# Substitutions in a nanobody designed against acyl carrier protein

The target is acyl carrier protein from Streptomyces: MNTDAVTARVLDFIRTEFLWSDEDRAIDAATPLLEWGIIDSLRIALLQAFILNEWDVSVPTARIDAKNFKNAASIAAMICELEQETVR

The starting nanobody, numbered sequentially along its chain, is: DVQLVESGGGSVQAGGSLRLSCAASGKDLSSYNMGWFRQAPGKEREGVAAGSWTSSDTYYADSVKGRFTVSLDNAENTVYLQMNSLKPEDTALYYCAAGPRGIGLELFPGFVLYWGQGTQVTVSS

Backbone model:
């Protein structure tokens, strides 16, 4: 699993599902999703469903925190870590 | 970036009161949920109180309910912790914390974005 590819896919999902204007869609891997309000409690649940559907990864409750959800790079790193655990 | 600076710590006898303040620079605190945490020597940091600028929602740890009150002052860009009926068990380093507004207060401990440096509160018997 390529972390850069996972990051790109996560960014695409966020742009497509949560953001509607071209200006809003000018986010990158480091954009502070939580701080800027791009994601909230509901959208974290939608991300969990997306992650399960896309990579067959269930995000444990213990991983639902600011460290893992602060930006797309962090989300992607979490996905890759969890996928390694599942594939084994 | 947000810089949080706590003040108002000090030494007080049991039964006394203190008011902690947390001022911010860089950003308007009304864009965040705000909370207070504490850490006693040799213990894990624990949540004490939290509040929202845009709702009446508050959270208090069971050990401080009825004694501590969190409040937010938009005009001063400052959050306060009023601590009454202090006990020796309240002795700790107290931290101000800021988290995202879109995350409920029950989840606040896992979603802190910014921490202050801490202010010491010492309660003697």
């Amino acid at each position: 699993m390529n972390t850069d590819a996972v990051t790109a896919r996560v960014l695409d999902f966020i742009r497509t599902e949560f953001l509607w204007s071209d200006e809003d869609r000018a986010i990158d891997a480091a954009t502070p999703l939580l701080e800027w309000g791009i994601i909230d409690s509901l959208r974290i649940a939608l991300l969990q469903a997306f992650i399960l559907n896309e990579w067959d990864v269930s995000v444990p409750t213990a991983r639902i925190d600011a460290k893992n959800f602060k930006n797309a790079a962090s989300i992607a790193a979490m996905i890759c870590e969890l996928e390694q655990e599942t594939v084994r | 970036d947000v810089q949080l600076v706590e003040s108002g710590g000090g030494s007080v006898q049991a039964g006394g009161s203190l008011r902690l303040s947390c001022a911010a620079s860089g950003k308007d605190l009304s864009s965040y949920n705000m909370g207070w945490f504490r850490q006693a020597p040799g213990k894990e940091r624990e949540g004490v109180a939290a509040g929202s600028w845009t709702s009446s929602d508050t959270y208090y740890a069971d050990s401080v309910k009825g004694r501590f009150t969190v409040s937010l002052d938009n005009a001063e860009n400052t959050v306060y912790l009023q601590m009454n009926s202090l006990k020796p068990e309240d002795t700790a380093l107290y931290y101000c914390a800021a988290g995202p507004r879109g995350i409920g207060l029950e989840l606040f401990p896992g979603f802190v974005l910014y921490w202050g440096q801490g202010t010491q509160v010492t309660v003697s018997s």

Nothing here was measured in a lab: every structure and outcome comes from a computer model's prediction of the interface.

## Trial 1: I103G

I103G is predicted to destabilize the complex severely. In the starting design, our first template, this CDR3 isoleucine rests against target L34 and D40. With glycine, the model finds no reliable binding position, which suggests that the side chain's packing helps seat the loop. The template stays as it is.

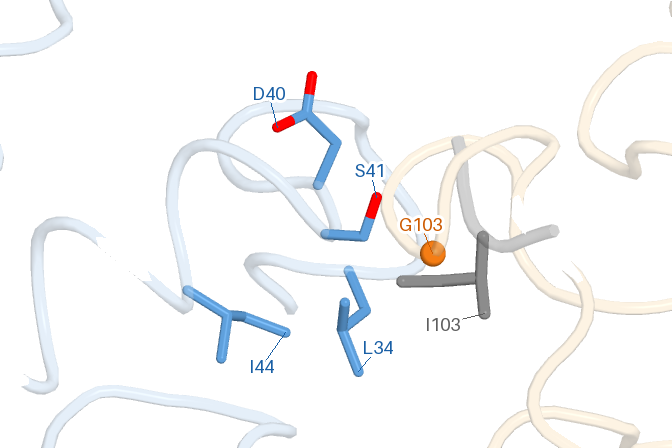
I103G beside target L34 and D40, with the old side chain in gray, the new residue in orange and target residues in blue. Here and below, any dashes link polar atoms that lie close in one sampled model; the discussion ignores those that don't recur across predictions.

## Trial 2: N33S, S56T and G110S

Together, N33S, S56T and G110S come out behind in the prediction and are dropped. Binder N33 (CDR1) and S56 (CDR2) make no lasting contact, while G110 (CDR3) shares a backbone hydrogen bond with target A66. The variant cannot be placed with confidence, and this trial cannot tell us which substitution is responsible.

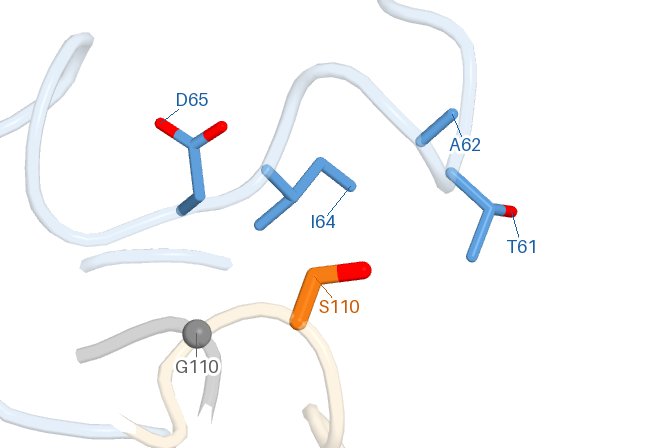
G110S near target T61, A62, I64 and D65.

## Trial 3: L113F

The predicted effect of L113F is strongly negative. This CDR3 leucine lies against target E35, and with phenylalanine the docking becomes uncertain. Both residues are hydrophobic, so shape may be the issue: a broad, rigid ring need not fit where a branched chain does. Leucine stays.

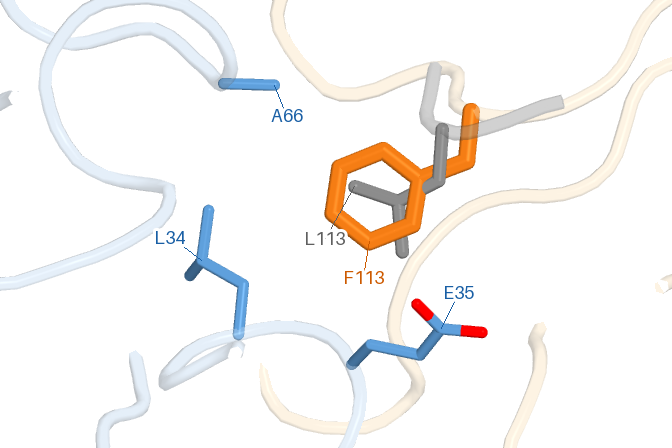
L113F with target L34, E35 and A66.

## Trial 4: F111K

F111K comes out far behind in the prediction. In CDR3, F111 nestles among target L34, I44, I64, D65 and A66, a largely nonpolar patch. The lysine variant has no dependable placement and is discarded. Burying a charge here probably costs more than pairing with target D65 could repay.

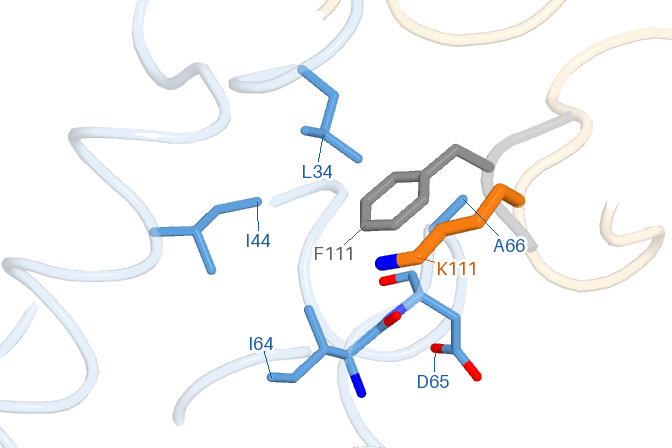
F111K, overlaid on the template's pose, among target L34, I44, I64, D65 and A66.

## Trial 5: S30G, T54S and G110I

Combining S30G, T54S and G110I is predicted to destabilize the complex greatly, so none is kept. Binder S30 (CDR1) and T54 (CDR2) have no consistent target partner, whereas G110 bonds to the backbone of target A66. A branched isoleucine might distort that bond, but with simultaneous changes and no trustworthy modelled complex, this is a guess.

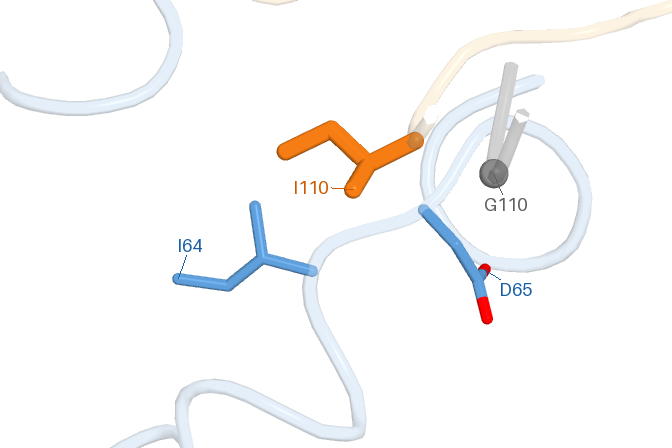
G110I next to target I64 and D65.

## Trial 6: F111G

For F111G, the predicted effect is sharply negative. Glycine removes the ring that covers target L34, I44 and I64, and the model no longer settles on a binding position. Since no charge is introduced, lost nonpolar packing is a plausible cause common to this and the lysine result. The template keeps F111.

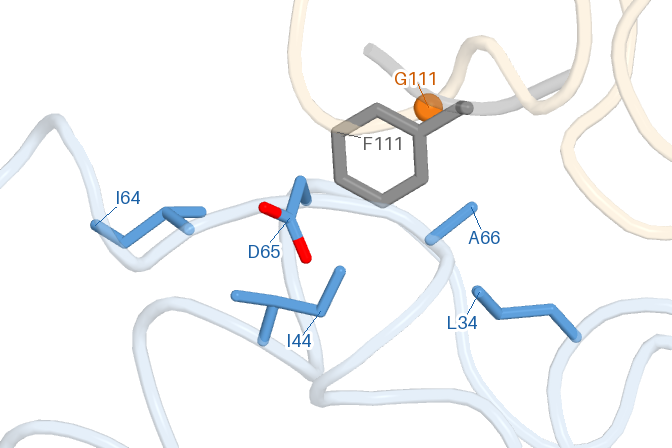
F111G facing target L34, I44, I64, D65 and A66.

## Trial 7: Y32R

Y32R falls far behind in the prediction and is set aside. This CDR1 tyrosine both leans on target E35 and hydrogen-bonds to it. Arginine could in principle form a salt bridge there, yet no convincing complex emerges. In these surroundings, opposite charge alone is apparently not enough.

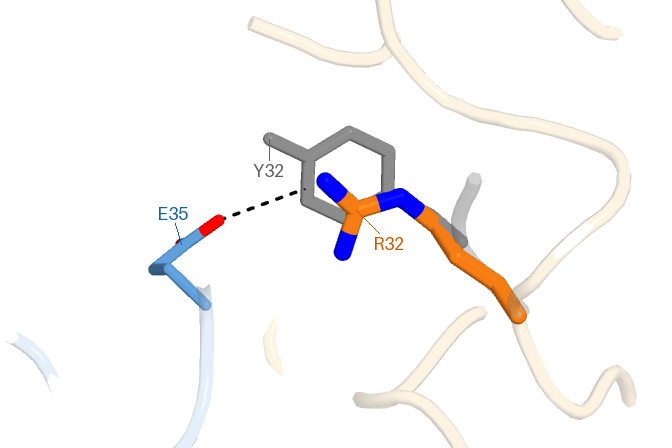
Y32R beside target E35.

## Trial 8: G110S

G110S alone is predicted to stabilize the complex. Serine keeps glycine's backbone hydrogen bond with target A66 and adds packing against target D65, so a small polar side chain seems to fill spare room. The loss in trial 2 therefore appears to involve N33S, S56T or their interplay with this serine. The S110 design becomes the template.

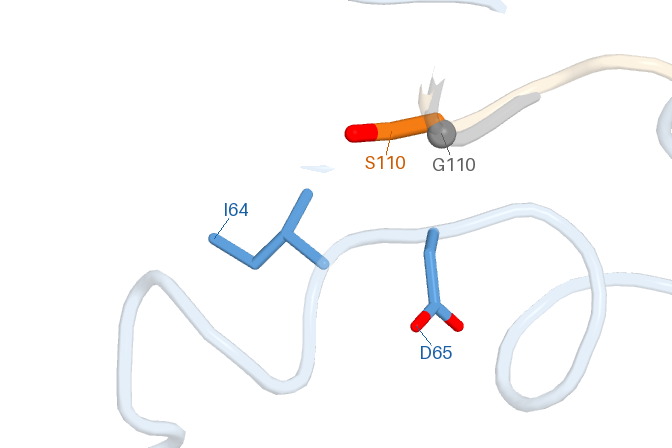
G110S alongside target I64 and D65.

## Trial 9: Y32R

On the new template, Y32R has a strongly negative predicted effect. The tyrosine's hydrogen bond and packing with target E35 again give way to an uncertain placement. Serine at binder position 110 evidently does not compensate, and Y32 remains.

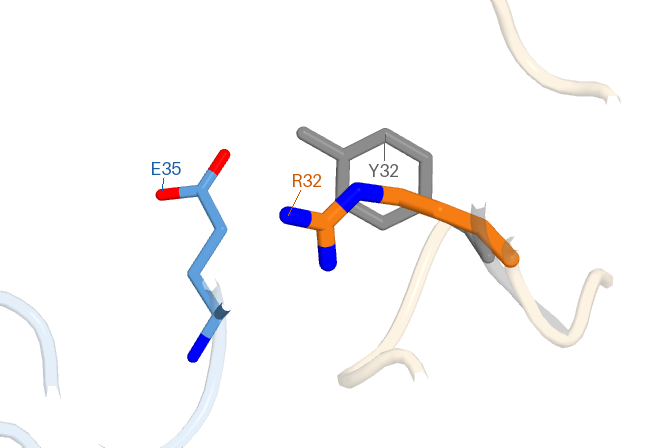
Y32R near target E35, superimposed on the template's pose.

## Trial 10: Y32N, S110Y and V112Y

Y32N, S110Y and V112Y together come out far behind in the prediction and are not kept. In the template, Y32 engages target E35, S110 meets target D65 and A66, and V112 (CDR3) only grazes that alanine. The variant's docking is unresolved. Asparagine may be too short, or the new tyrosines too bulky, but their effects cannot be separated.

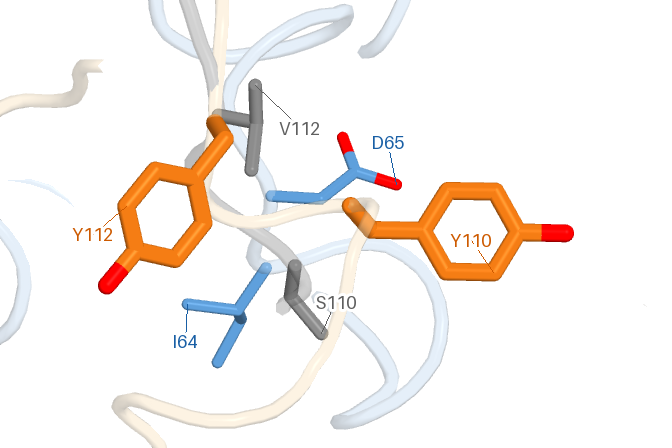
S110Y and V112Y, laid over the template's pose, near target I64 and D65.

## Trial 11: Y32R, I103P and L113A

The set Y32R, I103P and L113A is predicted to destabilize the complex heavily, leaving the template unchanged. Binder Y32 and L113 both contact target E35, and I103 sits against target D40. No reliable new contacts can be read. Alanine offers less packing surface and proline restricts the backbone, though Y32R alone already produces a large loss on this template.

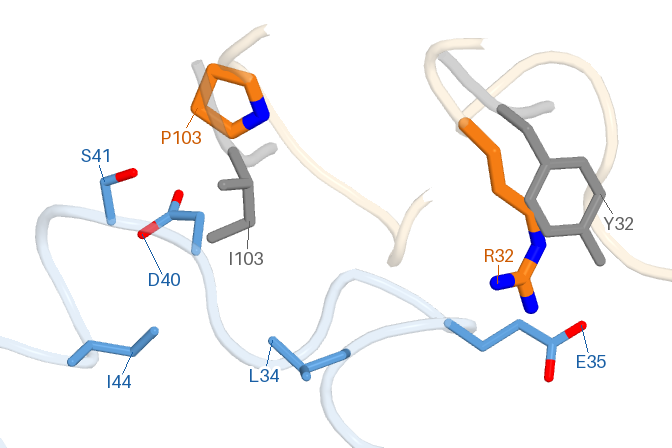
I103P and Y32R, overlaid on the template's pose, with target L34, E35 and D40.

## Trial 12: K27H, G102L and L113H

With K27H, G102L and L113H, the predicted effect is again very negative, and all are dropped. Binder K27 (CDR1) forms a salt bridge with target E35, L113 presses on the same glutamate, and the backbone of G102 (CDR3) hydrogen-bonds to target S41. Mostly neutral histidine may replace lysine poorly, and leucine may crowd the close backbone approach. Without a credible placement, neither idea can be checked.

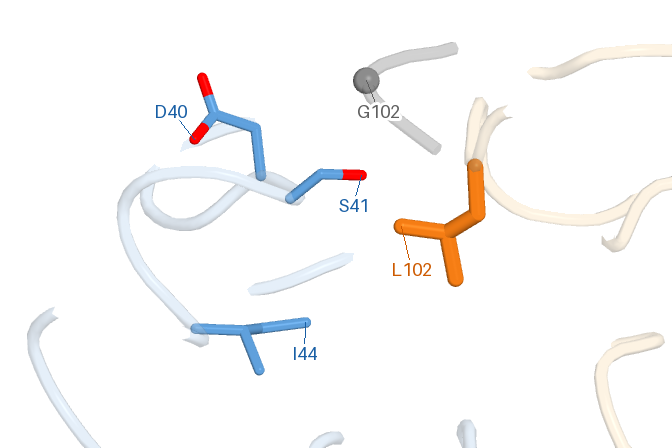
G102L, superimposed on the template's pose, by target D40, S41 and I44.

## Trial 13: Y32R, R101P and P109F

Y32R, R101P and P109F together come out far ahead in the prediction. R32 replaces the tyrosine's contacts with a salt bridge to target E35. In CDR3, P101 packs against that glutamate, where R101 had no stable partner, while position 109 makes no steady contact before or after. The backbone of binder G104 also gains a hydrogen bond to target S41.

Because Y32R alone loses on the same template, its effect depends on its companions. Proline may shape CDR3 so that the arginine can reach its partner, but no single substitution can take the credit. All three enter the template.

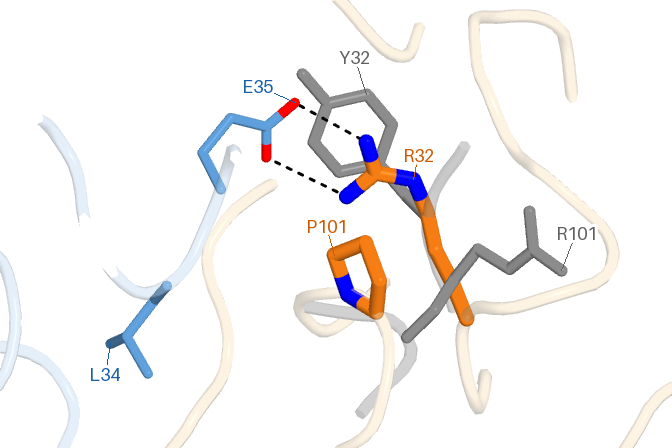
Y32R and R101P with target L34 and E35.

## Trial 14: F111V

F111V is predicted to destabilize the complex markedly and is rejected. Valine still touches target D65 but loses the ring's contacts with target L34, I44, I64 and A66. Binder D1 also ends up near target E35, bringing like charges together. Valine is hydrophobic, but it seems too small to span this patch.

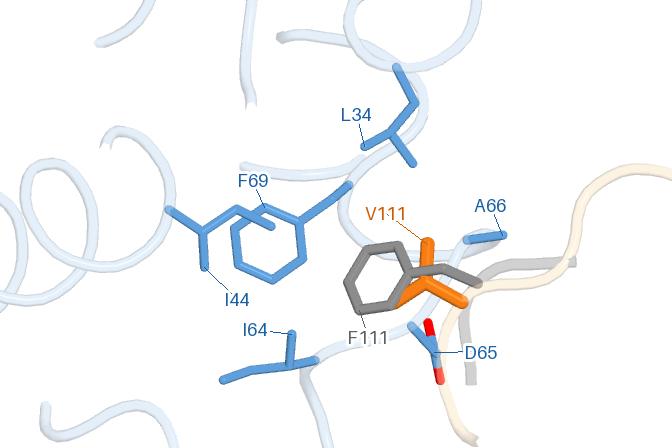
F111V among target L34, I44, I64, D65, A66 and F69.

## Trial 15: P101V, I103V and G104S

The prediction puts P101V, I103V and G104S far behind the template, which is retained. V103 preserves the packing on target D40, and S104 keeps the backbone bond to target S41 while adding another hydrogen bond to it. However, V101 leaves target E35 and merely brushes target I39 and D40, and binder R32 and Y114 lose their hold on that glutamate. These losses probably outweigh the local gain.

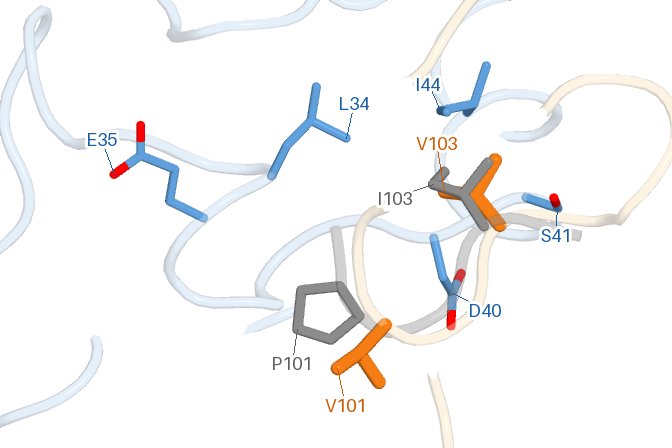
I103V and P101V near target L34, E35, D40 and S41.

## Trial 16: P101E

P101E has a large negative predicted effect. The new glutamate gives up proline's packing on target E35 and only skims target I39 and D40. Target E35 also loses its salt bridge with binder R32 and its packing with binder Y114. Charge repulsion may contribute, but similar losses accompany neutral valine in trial 15, pointing to proline's shape and rigidity. P101 stays.

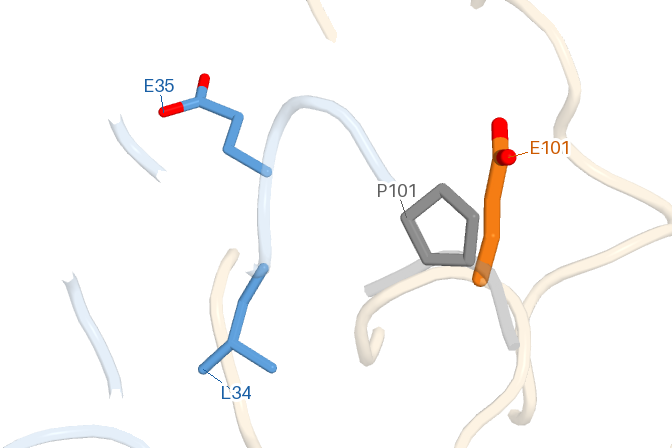
P101E beside target L34 and E35.

## Trial 17: R32P, L107I and Y114F

R32P, L107I and Y114F are jointly predicted to destabilize the complex severely and are not adopted. Proline cannot make R32's salt bridge to target E35, and phenylalanine lacks the hydrogen-bonding hydroxyl of Y114 (CDR3), another partner of that glutamate. L107, also in CDR3, has only glancing contact with target S41. Losing the polar groups is a plausible cause, though the variant cannot be placed reliably and no substitution is isolated.

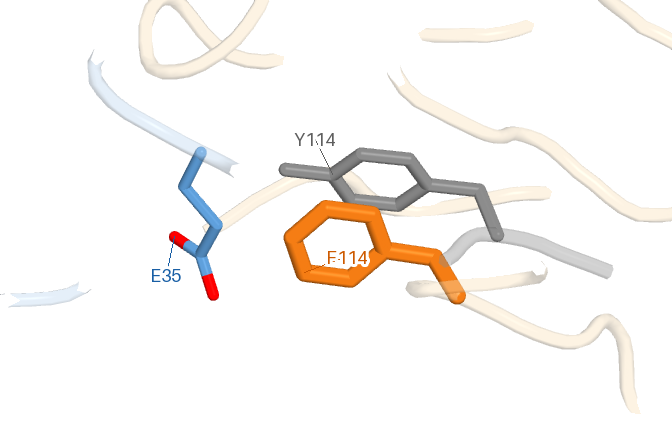
Y114F next to target E35.

## The final design

The best design comes from trial 13. It carries Y32R, R101P, P109F and G110S, comes out far ahead of the start in the prediction, and has a confidently modelled interface.

Its sequence is: DVQLVESGGGSVQAGGSLRLSCAASGKDLSSRNMGWFRQAPGKEREGVAAGSWTSSDTYYADSVKGRFTVSLDNAENTVYLQMNSLKPEDTALYYCAAGPPGIGLELFFSFVLYWGQGTQVTVSS

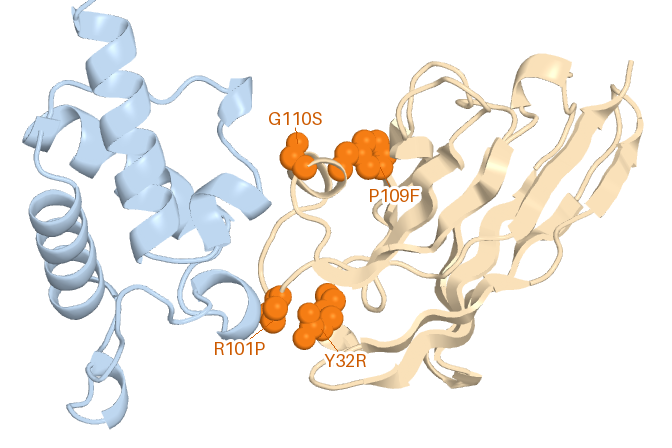
The whole final complex, with the target in pale blue, the binder in pale orange and side chains that differ from the start as orange spheres.

## What this target wants from a binder

The predictions favor surrounding target E35 with a salt bridge from binder R32, a hydrogen bond from Y114, and packing from P101, L113 and Y114. Arginine at 32 is favored only in the company of P101 and F109.

They also favor a large nonpolar side chain at binder position 111, where phenylalanine covers the patch around target L34, I44 and I64, with binder P100 adding contact to target L34. Next door, a small serine at 110 meets target D65 while preserving the backbone bond to target A66. Binder G102 and G104 offer backbone hydrogen bonds to target S41, and I103 between them supplies aliphatic packing against target D40.

The predictions argue against shrinking or charging binder position 111, stripping the side chain from 103, putting phenylalanine at 113 or replacing P101. Bulky residues at 102 and 110 also look risky, although they appear only alongside other substitutions.